# Mutating a nanobody against an Algoriphagus DUF4783 protein

The surface covered by this nanobody combined two neighbouring loops, one presenting a pair of prolines and the other an isoleucine, with the adjoining strands and a few charged helix residues. It belonged to a DUF4783 domain-containing protein from Algoriphagus, and the sequence used may represent just one domain.

Target sequence: MIYLILAAFISLGNPVDEVKVESIDPIVEALDRGSSSELAQYFDSSIQLNLNGKQGSYSSSQAEQVLKEFFRQNPPNSFAVVYSSQKNSRVNSYVGNYQSINRLFKVFLKVNEKDNSIRLYSLEFVAG

Starting nanobody: QVQLVESGGGLVQAGGSLRLSCTASGYTGIFYTMAWYRQAPGKERELVAAIFSGGKAYYADSVKGRFTISRDNTKNTVSLQMDSLKPEDTAVYYCNAREGYDGDRPGPSFWGQGTQVTVSS

All the complexes were modelled, and every outcome was predicted from them rather than measured. Each mutant carried one mutation in the template, meaning the best nanobody up to that point. Residues are numbered sequentially along each chain, without an antibody numbering scheme.

## Lys56→Ser

Lys56→Ser in CDR2 gave a predicted loss. The lysine had formed a salt bridge with target Asp32 and hydrogen bonds to the target backbone at Asp32, Pro76 and Asn77. The mutant could not be placed reliably, probably because serine lacked both the reach and the charge.

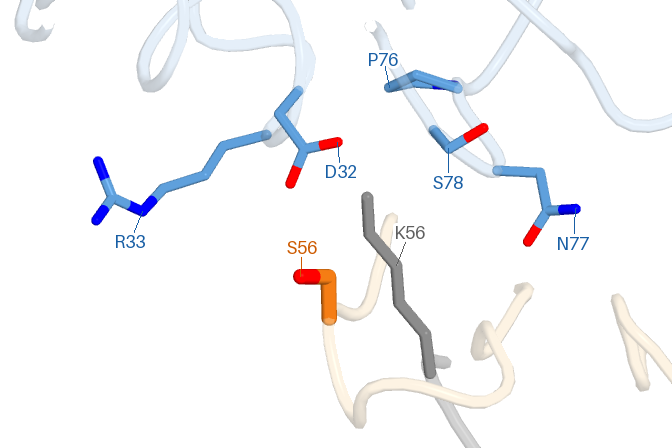
Lys56→Ser, with the old side chain in gray, the new one in orange, and target residues including Asp32, Pro76 and Asn77 in blue. Throughout, dashed lines are the polar contacts of just the one model drawn; the discussion ignores those that don't recur across predictions.

## Tyr32→Ser

In CDR1, Tyr32→Ser also produced a predicted loss. The tyrosine had rested against target Asn77 and hydrogen-bonded to the backbone of target Ser100. Serine was presumably too short to do the same, although the modelled complex was too uncertain to show this.

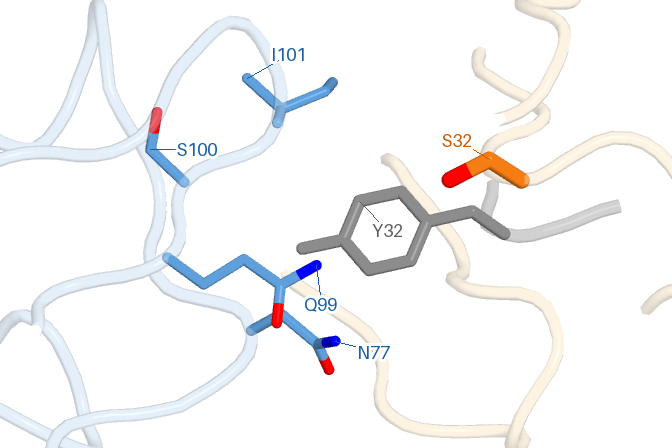
Tyr32→Ser beside target Asn77, Gln99, Ser100 and Ile101.

## Tyr58→Glu

A predicted loss followed Tyr58→Glu in CDR2. The ring had lain against target Pro75, a pairing that proteins commonly favor. No dependable binding mode emerged with glutamate, whose carboxylate was probably a poor cover for a nonpolar proline.

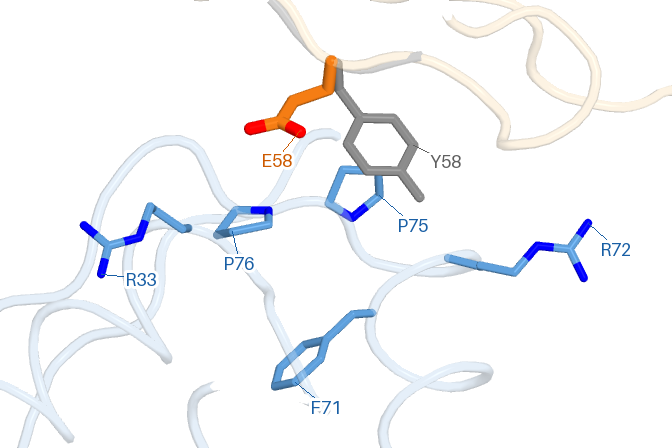
Tyr58→Glu laid onto the template's pose, near target Arg72, Pro75 and Pro76.

## Phe52→Ser

Phe52→Ser, also in CDR2, came out as a predicted loss. Phenylalanine had touched target Pro76, Asn77 and Ile101, bridging the two loops. Serine likely left that space unfilled, and the mutant's position on the target was unresolved.

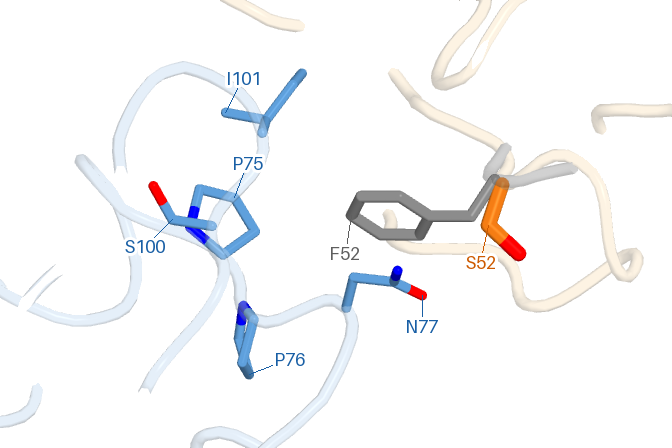
Phe52→Ser superimposed on the template's pose, with target Pro76, Asn77 and Ile101.

## Phe52→Ile

Phe52→Ile likewise brought a predicted loss. The model offered no trustworthy arrangement to replace the ring's contacts across the two target loops. Hydrophobicity alone therefore seemed insufficient, and the flat shape of the ring may have mattered.

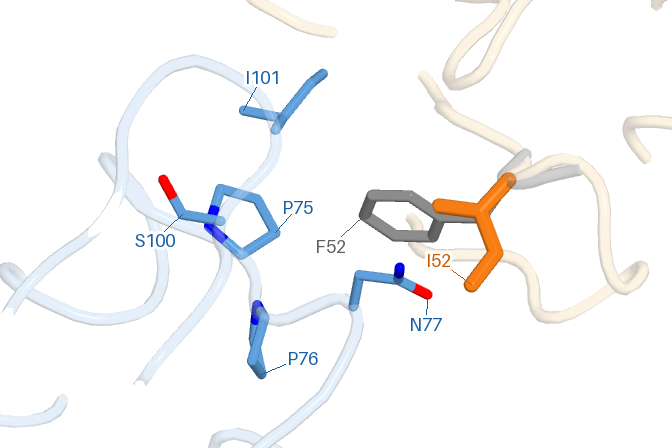
Phe52→Ile laid onto the template's pose, beside target Pro76, Asn77 and Ile101.

## Pro106→Asp

The CDR3 mutation Pro106→Asp led to a predicted loss. Proline had only grazed target Asn102, so direct contacts did little to explain why the mutant had no convincing placement. Proline's restricted backbone may have helped shape CDR3, or the added charge may have been unwelcome.

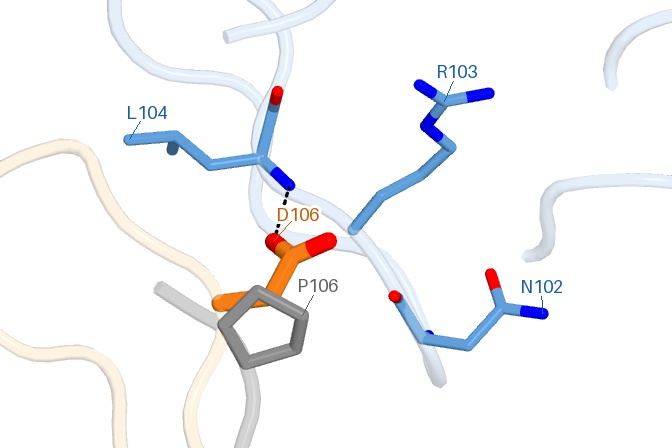
Pro106→Asp near target Asn102, Arg103 and Leu104.

## Arg98→Tyr

For Arg98→Tyr in CDR3, the result was a predicted loss. Arginine had hydrogen-bonded to target Asn102, whereas the tyrosine mutant could not be modelled with confidence. A rigid ring may have been unable to follow the path of the long, flexible side chain.

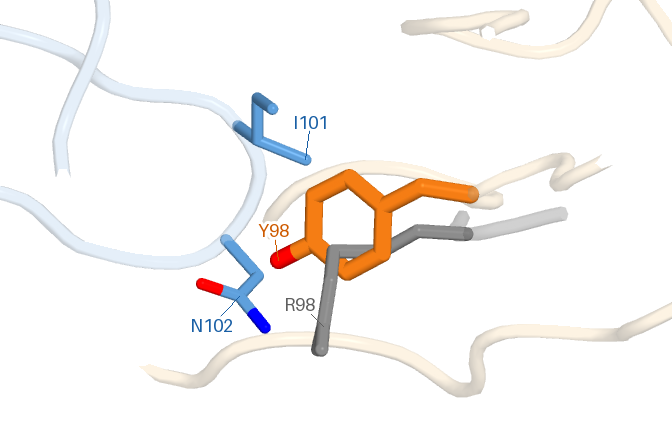
Arg98→Tyr with target Ile101 and Asn102.

## Tyr101→Phe

Tyr101→Phe in CDR3 gave a large predicted gain. Tyrosine had leaned on target Arg103 and hydrogen-bonded to the target backbone at Ser100, Arg103 and Leu104. Phenylalanine gave up those bonds and settled against target Asn102, Arg103 and Leu104, while binder Arg98 gained packing against Asn102.

A hydroxyl must shed water to enter an interface, and its hydrogen bonds constrain where the ring can sit. Removing it plausibly let this ring find a better fit. This mutant became the template.

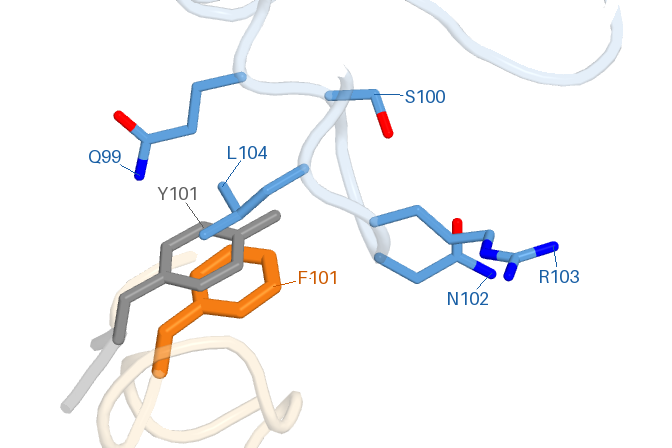
Tyr101→Phe among target Ser100, Asn102, Arg103 and Leu104.

## Tyr32→Leu

On the Phe101 template, Tyr32→Leu caused a large predicted loss. Here the CDR1 tyrosine had contacted target Asn77, Gln99 and Ile101, with hydrogen bonds to Gln99 and the Ser100 backbone. Leucine merely brushed Asn77 and Gln99, suggesting that a shorter aliphatic group could replace neither the ring nor its polar tip.

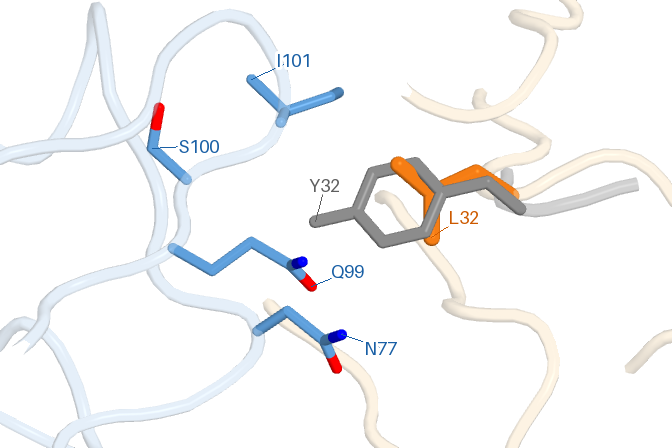
Tyr32→Leu facing target Asn77, Gln99, Ser100 and Ile101.

## Tyr32→Arg

Tyr32→Arg was another large predicted loss. The tyrosine's network around target Asn77, Gln99 and Ser100 gave way to an unreliable complex. Since arginine has ample length and hydrogen-bond donors, those properties alone were apparently not enough.

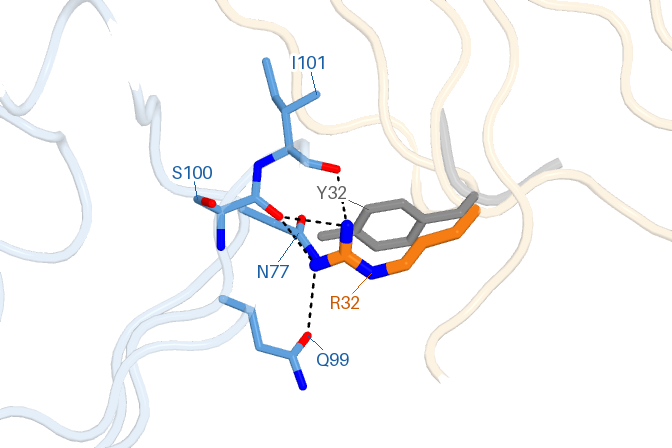
Tyr32→Arg alongside target Asn77, Gln99, Ser100 and Ile101.

## Arg98→Ile

Arg98→Ile registered a predicted loss. Arginine had lain against target Asn102, and isoleucine touched both that residue and target Ile101. Binder Tyr32 and Thr33 gained hydrogen bonds, but packing disappeared between binder Tyr32 and target Gln99, and between binder Phe101 and target Leu104. Disturbing those rings may have outweighed the additions.

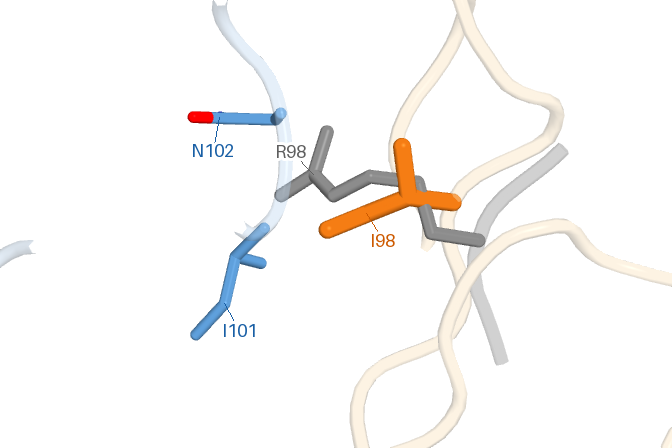
Arg98→Ile next to target Ile101 and Asn102.

## Lys56→Ser with Phe101

Repeated on the Phe101 template, Lys56→Ser produced a large predicted loss. Lysine had still held its salt bridge to target Asp32 and its bonds to the target backbone, and without it the binding mode was again uncertain. The CDR3 mutation evidently could not compensate.

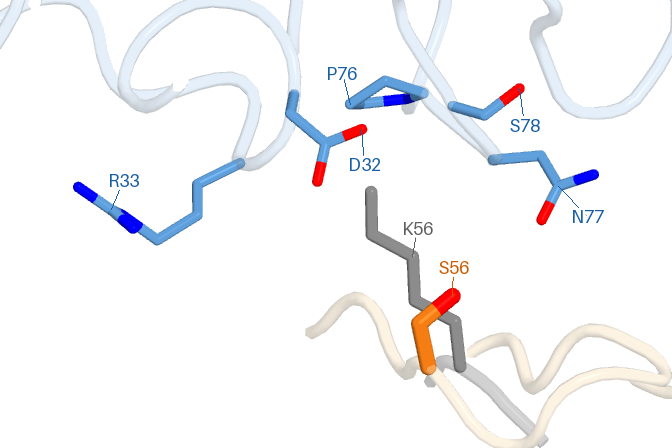
Lys56→Ser near target Asp32, Pro76 and Asn77.

## Thr33→Ala

In CDR1, Thr33→Ala yielded a predicted gain. Both side chains touched target Ile101, so the local contact did not explain the difference. Elsewhere, binder framework Glu46 gained a salt bridge to target Arg72, and binder Tyr58 came against the same arginine. Binder Lys56 added packing with target Asp32 but lost its bond to the target Pro76 backbone.

The smaller residue may have let the nanobody seat itself differently. Ala33 was carried forward with Phe101 in the new template.

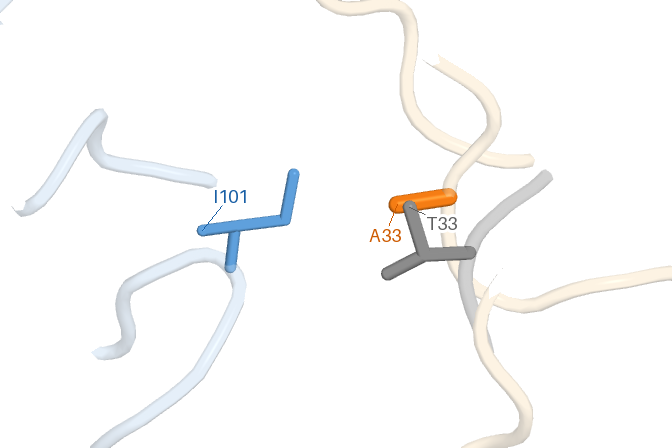
Thr33→Ala beside target Ile101.

## Tyr58→His

Tyr58→His left predicted binding essentially unchanged. Tyrosine had covered target Gly34, Arg72, Pro75 and Pro76 and hydrogen-bonded to the Arg72 backbone. Histidine retained both prolines and bonded to the Pro76 backbone instead, suggesting that a smaller polar ring could serve.

Binder Phe52 gained contact with target Ser100, while several interactions vanished, including the salt bridge from binder Glu46 to target Arg72. The template kept Tyr58.

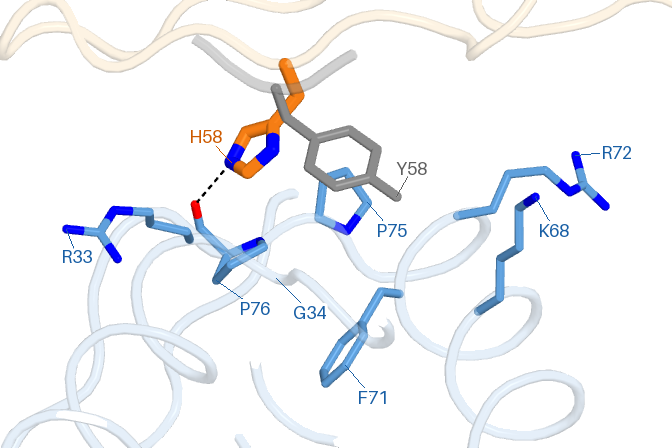
Tyr58→His with target Gly34, Arg72, Pro75 and Pro76.

## Phe52→Trp

A large predicted loss came with Phe52→Trp. Tryptophan kept the contacts with target Pro76, Asn77 and Ile101 and added Pro75. However, binder Tyr32, Lys56 and Tyr58 lost packing against target Asn77, Asp32 and Arg72, respectively, although Lys56 regained a backbone bond. The larger ring probably displaced its neighbours.

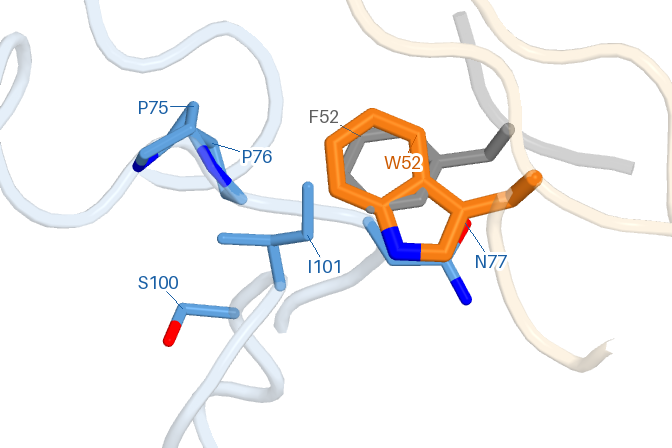
Phe52→Trp among target Pro75, Pro76, Asn77 and Ile101.

## Tyr32→Asn

Tyr32→Asn resulted in a predicted loss. Asparagine only skimmed target Asn77 and Gln99, without the tyrosine's hydrogen bonds, and new packing between binder Pro106 and target Asn102 did not make up for it. Together with serine, leucine and arginine, this suggested that the site favored a ring and a polar tip in one residue.

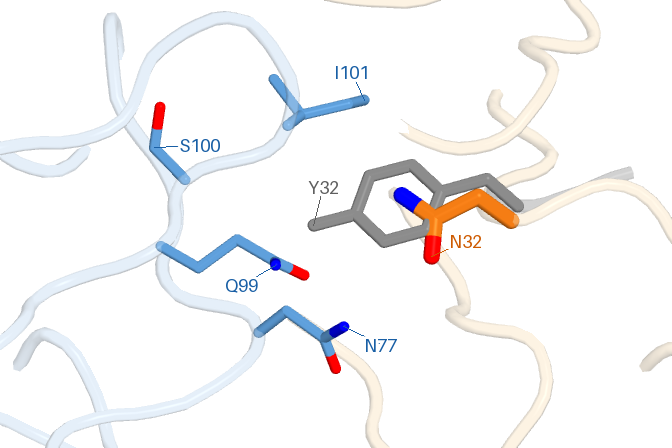
Tyr32→Asn near target Asn77, Gln99, Ser100 and Ile101.

## Tyr58→Ile

With Tyr58→Ile, the nanobody showed a predicted loss. Of the tyrosine's target partners, isoleucine kept only Pro75, and it made no hydrogen bond. Binder Glu46 and Asp61 also lost their respective interactions with target Arg72 and Lys68. Because the histidine mutant had shed the Glu46 salt bridge at no net cost, the missing ring and backbone bond were likelier causes.

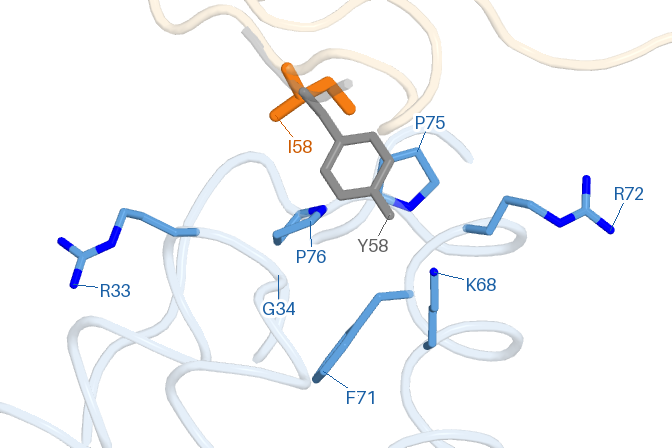
Tyr58→Ile with target Lys68, Arg72, Pro75 and Pro76.

## Lys56→Leu

Lys56→Leu incurred a large predicted loss. Leucine stayed against target Asn77 but lacked the salt bridge to target Asp32 and the backbone hydrogen bonds. Interactions with target Gln99 and Arg72 were also lost elsewhere. As with serine, the absent ammonium group was the simplest explanation.

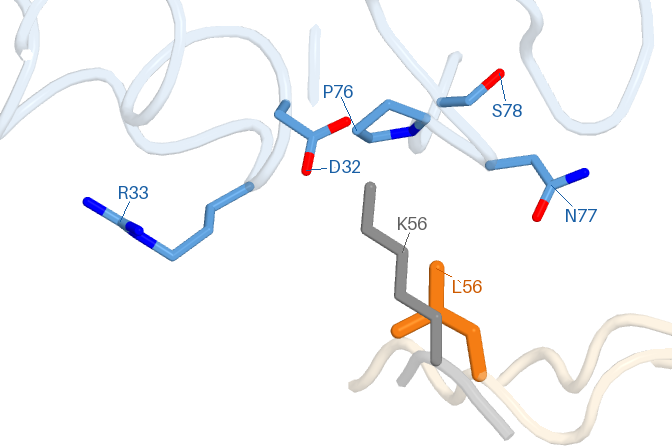
Lys56→Leu beside target Asp32, Pro76 and Asn77.

## The design with Thr33→Ala and Tyr101→Phe

The best design overall combined Thr33→Ala and Tyr101→Phe, for a large predicted gain over the starting nanobody, and its interface was modelled with confidence.

Final sequence: QVQLVESGGGLVQAGGSLRLSCTASGYTGIFYAMAWYRQAPGKERELVAAIFSGGKAYYADSVKGRFTISRDNTKNTVSLQMDSLKPEDTAVYYCNAREGFDGDRPGPSFWGQGTQVTVSS

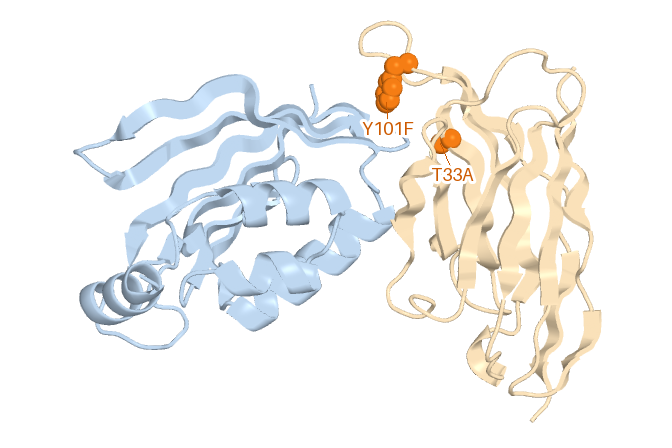
The whole final complex, with the target in pale blue, the binder in pale orange, and the side chains changed by Thr33→Ala and Tyr101→Phe as orange spheres.

## What this target wanted from a binder

The predictions favored a set of well-fitted rings around the two target loops. Binder Tyr32 supplied packing and hydrogen bonds around target Gln99 and Ser100, and binder Phe52 spanned target Pro76 and Ile101. Binder position 58 accepted tyrosine or histidine over the prolines, while position 101 did much better with phenylalanine than tyrosine against target Asn102, Arg103 and Leu104.

Around those rings, the models preferred binder Lys56 for reaching target Asp32 and the nearby backbone, a small alanine at binder position 33, and the original Arg98 and Pro106 in CDR3. They disfavored uncharged replacements for Lys56, non-aromatic residues at binder positions 32, 52 and 58, and enlarging Phe52 to tryptophan.